# Tuning an antibody against ribosomal protein eL31

The target is large ribosomal subunit protein eL31 from Halobacterium salinarum.

Target sequence: SASEFDDRFVTVPLRDVTKVPSHERAGEAMNIIRQHLAKQFAVDEDAVRLDPSINDAVWSEGNNNPPRKLRVHAGSFAEDGETVVEADYEG

Starting antibody VH and VL, each numbered sequentially: VH: QVQLVQSGAEVKKPGASVKVSCKAFGYTFTNYAIHWVRQAPGQGLEWVGWIGRGGGITRYAQKFQGRVTMTRDTSISTAYMELSRLRSDDTAVYYCARGSEFFIHSILEYWGQGTMVTVSS VL: DIQMTQSPSSVSASVGDRVTIACQASQYIGHYLNWYQQRPGKAPQLLIYKASKLHSGVPSRFSGSGSGTDFTLTINSLQPEDFATYYCQQGSYGTATFGGGTKLEIK

Predicted complex (target, then binder):
Amino acid sequence: SASEFDDRFVTVPLRDVTKVPSHERAGEAMNIIRQHLAKQFAVDEDAVRLDPSINDAVWSEGNNNPPRKLRVHAGSFAEDGETVVEADYEG
Amino acid sequence: QVQLVQSGAEVKKPGASVKVSCKAFGYTFTNYAIHWVRQAPGQGLEWVGWIGRGGGITRYAQKFQGRVTMTRDTSISTAYMELSRLRSDDTAVYYCARGSEFFIHSILEYWGQGTMVTVSS
Amino acid sequence: DIQMTQSPSSVSASVGDRVTIACQASQYIGHYLNWYQQRPGKAPQLLIYKASKLHSGVPSRFSGSGSGTDFTLTINSLQPEDFATYYCQQGSYGTATFGGGTKLEIK
């Protein structure tokens, strides 16, 4: 449709977390997710809002052991004249 | 505790407009969208649309496009739905419901008590 | 628009029975399917969100399952207060489309 709201289901690969020390991997996974979605939706990273469920999924086995990939539901919309992206853990 | 309180019943003639209000209590009003859902007598639930948490974005079901306007006044934590060019098949109970904090999924956790709008000649 | 097909439209059952209600989406919605209960003369109440998660205060005899396009609400060991109308609702794509409802009546 021609709607301002555009959403899709995205699998974010997280293999690159292994490029940082193990105790930084959950935080790096969050960075990678934000960067990936920013690229997918052509927005700045600071326009990406991640639902707490994504953080919960990334940290579920502690700081050192994020999942190797994460499936999210993400959508973009206009807010106060700027495009923002929101994402939620899909499963 | 979260509560949504709606304006009272309305009786309108065909061709008129109606504006239903929905006042929110017990949560940060500007963090959540407000959805509107109607139910004709003896019928199922029909989504009308939503207004975003800041009021800068709306989405309406295609059936209502051009006849419905949703607004909100953040200073008094109140959302409004106005439906114009009323006809008899617009007779229904109109509910407001609090949507999700995130717009990518719609979960209608808390509902107002409903406002009966009757359109008759 | 996404269409939600709900079946059956009505079902008669007895206290203690197990009832299953089906909901089908016209396109992929992941797990973004919610279930509501509506008693006569009352506003709907959320039962299950994201296909399978019980809303706060909902008895464990209610359960939801499914993903993608096909979803099921199951009520185990029906109680007198469970006789109501049940609606599914898709919650993705910036919309909130409801199914046609299933009226659960006492036999």

The effects on binding described here may be plausible, but they and the structures are computed, not measured.

## CDR-H3 and the light-chain loops

What happens when VH H105R and VL S92V are made together? VH H105 rests against target D88 and hydrogen bonds to it, while VL S92 only grazes target D7 and H73.

Predicted affinity increases, and both changes are carried forward. The arginine forms salt bridges with target D51 and D88, and the valine lies against target F9 and H73. Matching positive charge to acids and a nonpolar group to rings could each help, but this round cannot separate them.

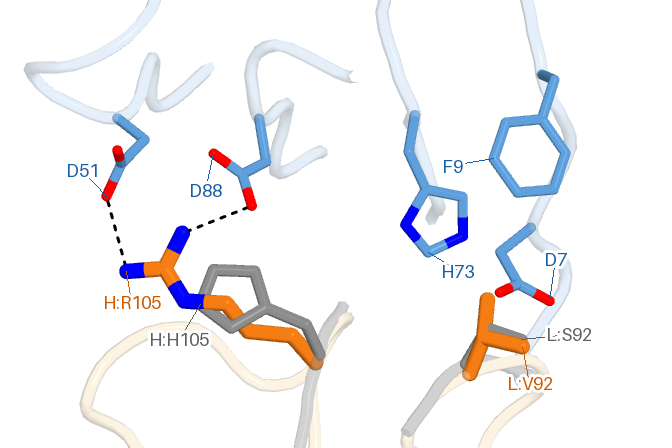
VH H105R and VL S92V near target F9, D51, H73 and D88, with old side chains gray, new ones orange and target residues blue. Only one of the repeated predictions is pictured each time, with dashes for its possible hydrogen bonds; the text follows the consensus of the predictions, so the two can differ.

What if VH F102R is paired with VH R105H? VH F102 covers target R49, L50, D51, E86 and A87, and VH R105 bridges target D51 and D88.

The pair is predicted to bind more weakly and is dropped. The new arginine makes salt bridges to target D51 and E86 but leaves R49 and L50, while the histidine hydrogen bonds to D88. The relocated charge apparently cannot make up for what the two positions give up.

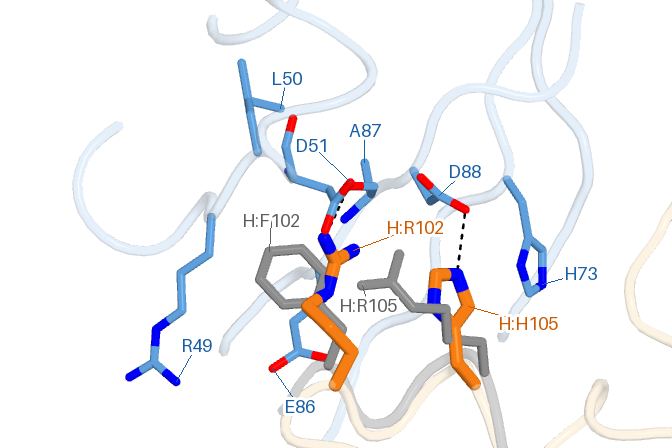
VH F102R and R105H beside target R49, L50, D51, E86 and D88.

How does VL Y28S fare? The tyrosine leans on target F9 and hydrogen bonds to E90.

Predicted affinity is lower, so the tyrosine stays. Serine makes no lasting contact with the target, probably because it is too short to reach.

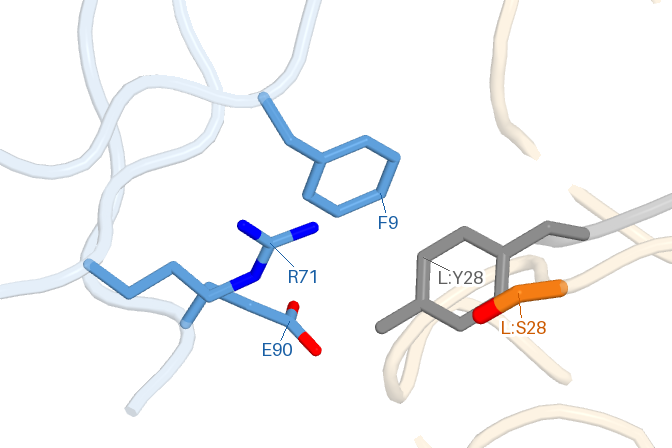
VL Y28S with target F9, R71 and E90.

What does VH F103L do? The phenylalanine touches target F77, and its backbone hydrogen bonds to target E86.

This variant is predicted to bind far more tightly and becomes the best design so far. Leucine keeps both interactions and also reaches target F5. A branched aliphatic side chain may fit between these target rings better than another rigid ring does.

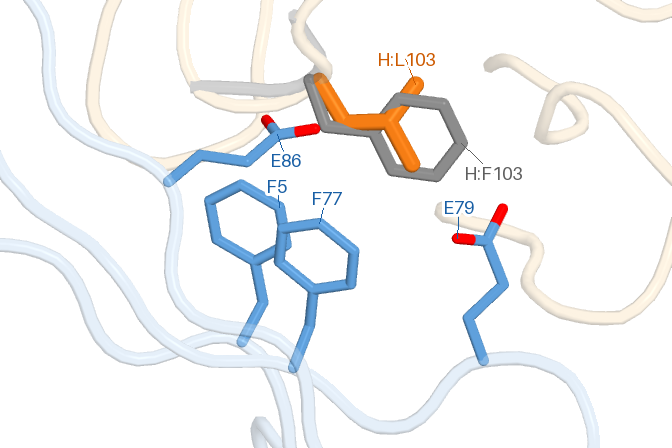
VH F103L with target F5, F77 and E86.

Does adding a hydroxyl through VH F102Y matter? The existing ring lies across target R49, L50, D51 and E86.

Predicted binding is essentially unchanged, and phenylalanine is retained. Tyrosine covers the same residues and adds hydrogen bonds to target R49 and the backbone of L50 and D51. These may only repay the cost of taking the polar groups out of water.

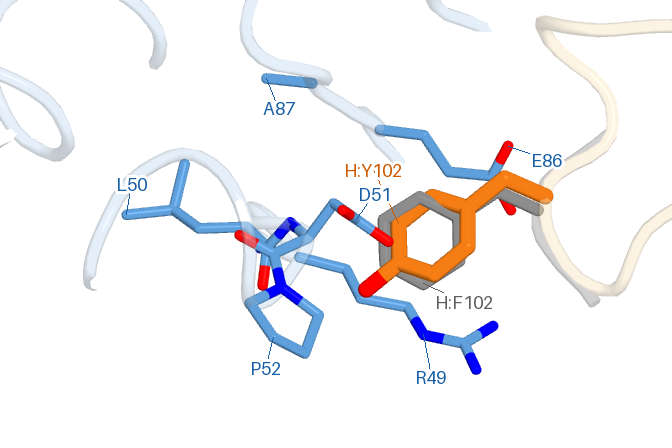
VH F102Y against target R49, L50, D51 and E86.

What follows from VH L103P? The leucine contacts target F5 and F77, with a backbone hydrogen bond to E86.

Predicted affinity decreases sharply, and leucine stays. Proline touches target F77 and E86 but loses F5 and the hydrogen bond. Nearby, VH W50 and R59 lose target F5, and VH R53 loses its salt bridge to target E86. Proline has no backbone NH to donate and restricts the loop, which may explain the wider disruption.

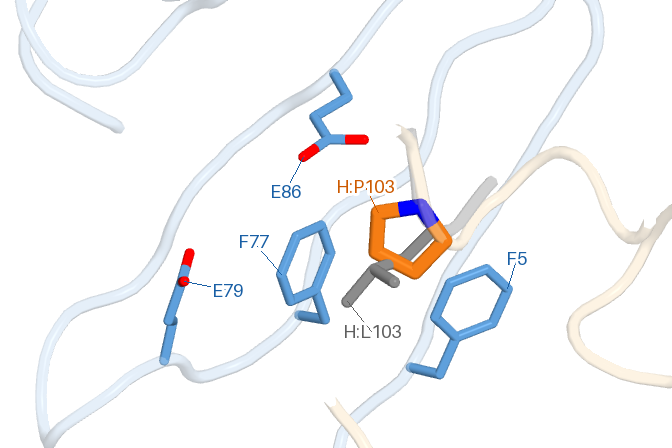
VH L103P beside target F5, F77 and E86.

How does the isomer compare, in VH L103I? The reference is again leucine, touching target F5 and F77 and bonded through its backbone to E86.

Predicted affinity is about the same, so the change is not kept. Isoleucine preserves all these interactions, suggesting that the site accepts either branching pattern.

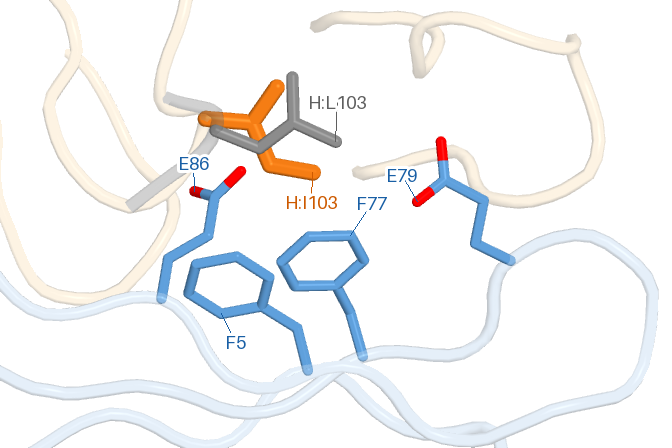
VH L103I near target F5, F77 and E86.

## CDR-L1 and CDR-H2, on the flanks

What is the effect of VL H31Y? The histidine hydrogen bonds to target E90 through both side chain and backbone, and touches target G91.

Predicted binding hardly moves, and histidine remains. Tyrosine lies against target E90 and G91 without those bonds, while VL Y28 gains a hydrogen bond to target E90. The gains and losses seem to balance.

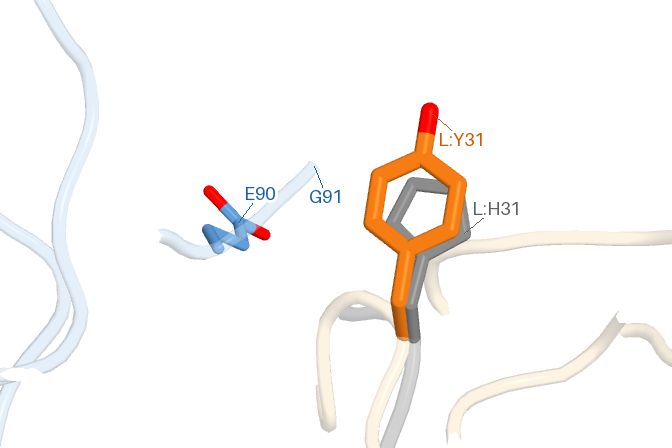
VL H31Y with target E90 and G91.

What about a smaller, polar residue, as in VH I57T? The isoleucine sits against target F77.

Predicted binding is reduced, and the change is set aside. Threonine hydrogen bonds to the backbone of target D80 but no longer meets F77. That bond is probably a poor exchange for nonpolar contact.

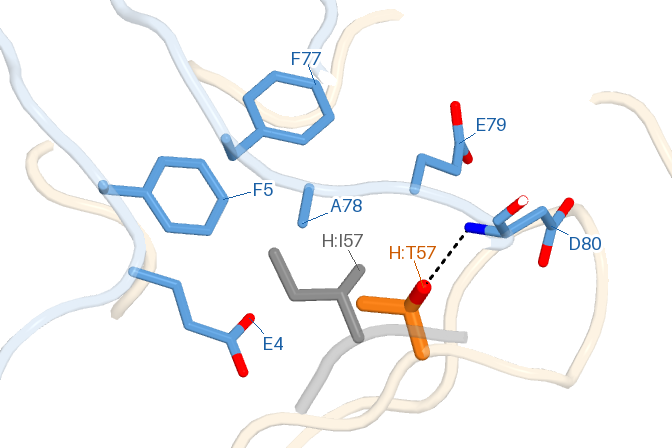
VH I57T near target F77, A78, E79 and D80.

How do two larger side chains, VH I57W and VL G94F, perform together? VH I57 contacts target F77, while VL G94 just brushes target F5 and D7.

The combination is predicted to bind more weakly, and neither change is kept. Tryptophan meets target E4, F5 and A78 and bonds to the A78 backbone, while phenylalanine meets target F5, D7, G75 and F77. However, VH I104 loses target F5 and VL Y93 loses target F9. The bulk may displace neighbours, though neither change can be blamed alone.

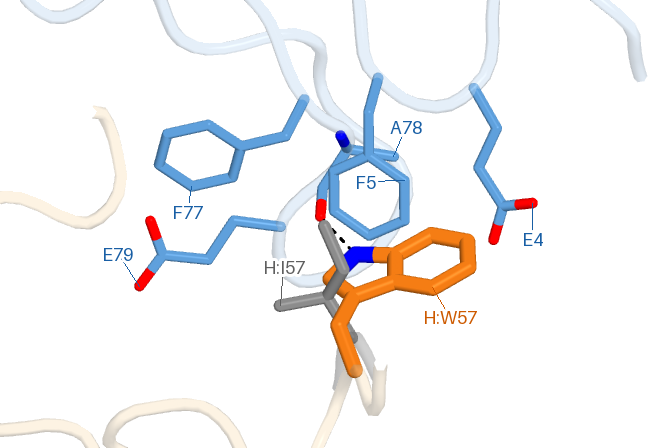
VH I57W with target E4, F5, F77 and A78.

## Around target D51, F9 and H73

What does VH F102R do by itself, with VH R105 in place? The phenylalanine spans target R49, L50, D51 and E86.

Predicted affinity decreases, so phenylalanine stays. Arginine forms a salt bridge with target D51 and touches E86, but gives up R49 and L50. Since tyrosine is tolerated, this patch seems to prefer a broad ring despite its charges.

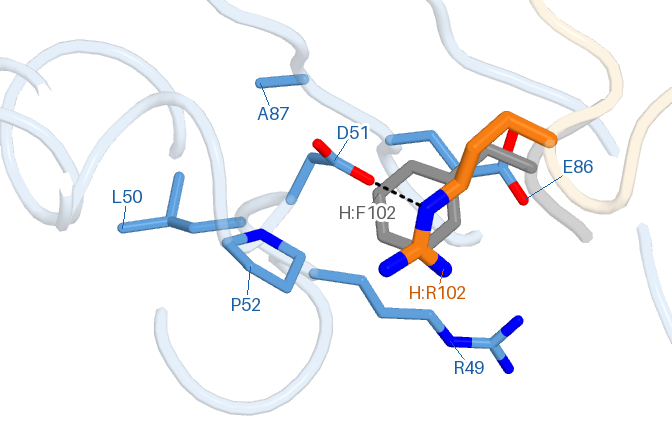
VH F102R beside target R49, L50, D51 and E86.

What comes of lengthening a side chain with VL V92M? In the best design so far, the valine rests on target H73.

Predicted binding is reduced, and valine is kept. Methionine reaches both target F9 and H73, but contacts slip elsewhere, including the backbone bond from VL H31 to target E90. The longer, flexible chain may be harder to accommodate.

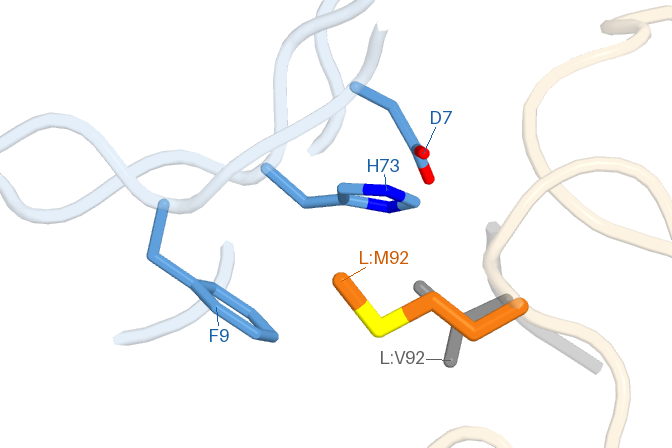
VL V92M with target D7, F9 and H73.

How does exchanging rings through VL Y32H play out? The tyrosine contacts target F9 and H73 and hydrogen bonds to H73 and D88.

Predicted binding is roughly unchanged, so the change is not adopted. Histidine still touches target F9 and H73 but bonds to E90 instead. The tyrosine's particular hydrogen bonds appear replaceable.

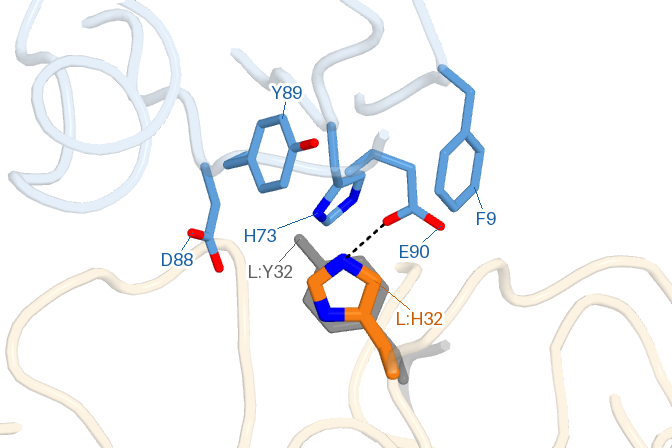
VL Y32H among target F9, H73, D88 and E90.

What happens when VL V92S restores the starting residue? The valine's contact is with target H73.

Predicted affinity is lower, and valine stays. Serine only skims target D7 and H73. This isolates a benefit from valine and, taken with methionine, suggests a preference for a compact nonpolar group.

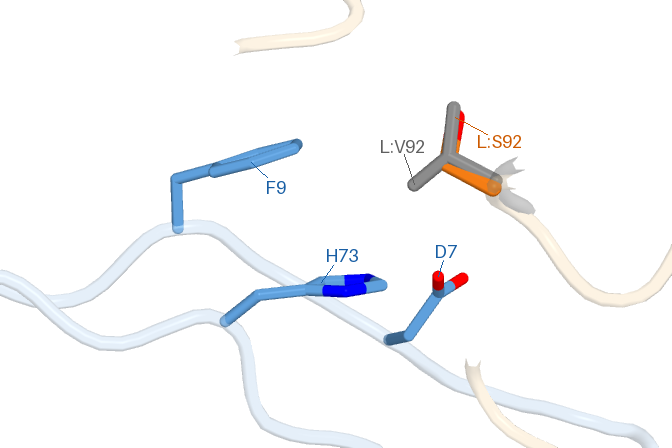
VL V92S near target D7, F9 and H73.

## Edges of the interface

What does introducing a side chain with VL G30N do? The glycine makes only glancing contact with target F9 and E90.

The variant is predicted to bind far more weakly and is discarded. Its placement on the target is too uncertain for contacts to explain why. The loop might need glycine's small size or backbone freedom.

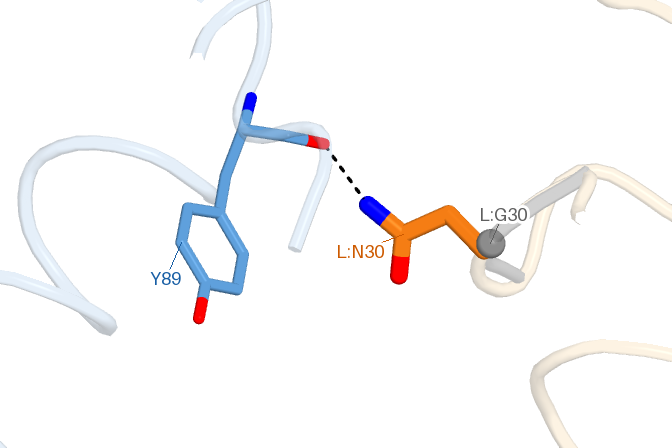
VL G30N near target Y89, with the old binder laid onto the new pose.

What if VH S106Q accompanies VL V92S? VH S106 has no consistent target contact, while VL V92 touches target H73.

Predicted affinity decreases, and both changes are dropped. The glutamine scarcely reaches target F5, and the serine grazes target D7 and H73. VL V92S is unfavorable alone and could account for the result, leaving glutamine's effect unclear.

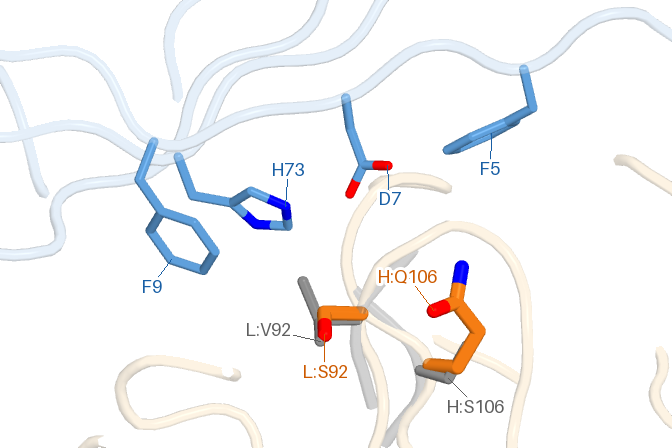
VH S106Q and VL V92S with target F5, D7, F9 and H73.

How does an added charge, VH G54K, affect things? The glycine lies just within reach of target E79.

Predicted affinity stays about level, and glycine remains. Lysine forms a salt bridge with target D80, but water may compete for these charges enough to cancel any benefit.

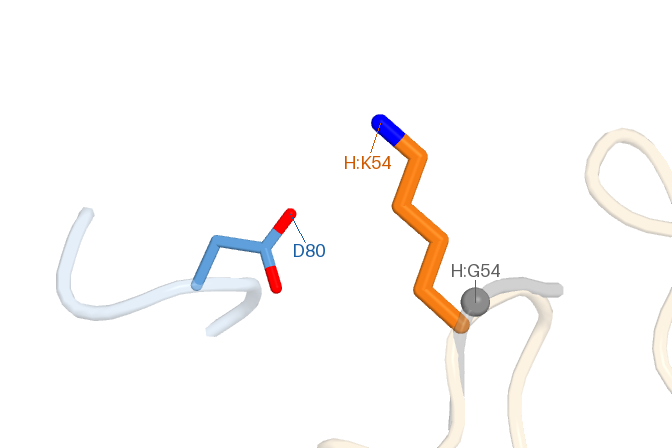
VH G54K beside target D80.

What results from VL Y32L? The tyrosine lies against target F9 and H73, with hydrogen bonds to H73 and D88.

Predicted binding is slightly improved, and the change is kept. Leucine only brushes target H73, while VL H31 gains contact with target E90 and VL Y93 loses target F9. These contacts do not explain the small gain.

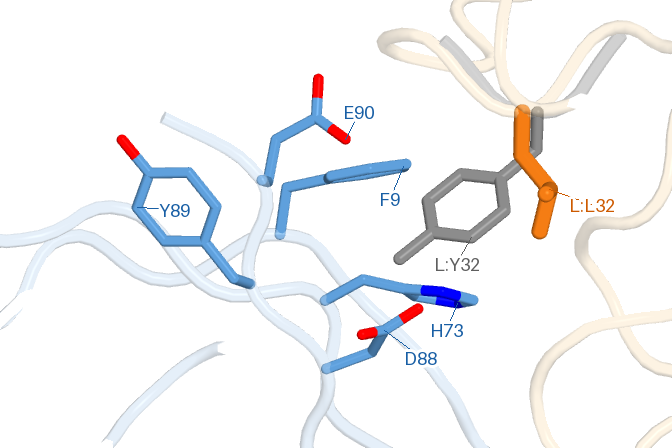
VL Y32L with target F9, H73, D88 and E90.

## The whole interface

The best design overall carries VH F103L and H105R with VL Y32L and S92V. It is predicted to bind far more tightly than the start, and its interface is modelled with confidence.

Its sequence: VH: QVQLVQSGAEVKKPGASVKVSCKAFGYTFTNYAIHWVRQAPGQGLEWVGWIGRGGGITRYAQKFQGRVTMTRDTSISTAYMELSRLRSDDTAVYYCARGSEFLIRSILEYWGQGTMVTVSS VL: DIQMTQSPSSVSASVGDRVTIACQASQYIGHLLNWYQQRPGKAPQLLIYKASKLHSGVPSRFSGSGSGTDFTLTINSLQPEDFATYYCQQGVYGTATFGGGTKLEIK

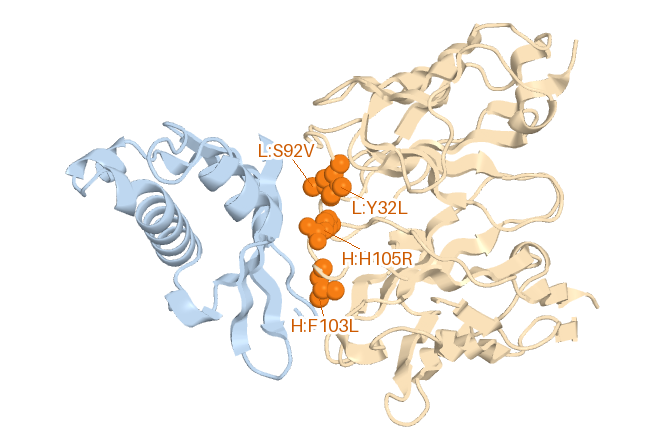
The final complex, with the target pale blue, the binder pale orange and side chains that differ from the start as orange spheres.

The predictions favor a binder that lays CDR-H3 across the target's strands. They favor an aromatic ring at VH 102, over target R49, L50 and D51, and leucine or isoleucine at VH 103, near target F5 and F77, with its backbone free to bond to target E86. VH I104 also contacts the strands but is never varied. Arginine at VH 105 complements target D51 and D88, although its contribution is never isolated.

Around this core, the predictions favor isoleucine at VH 57 against target F77, tyrosine at VL 28 against target F9, compact valine at VL 92 beside target H73, and glycine at VL 30. VL 31, VL 32 and VH 54 tolerate the alternatives tried, with a slight edge for leucine at VL 32.

For predicted affinity, the changes most worth avoiding are proline at VH 103 and asparagine at VL 30. Also disfavored are arginine at VH 102, methionine at VL 92, added bulk at VH 57 and VL 94 together, and small polar residues at VH 57, VL 28 or VL 92. Well-fitted nonpolar contact appears to serve this target more reliably than an extra hydrogen bond or salt bridge.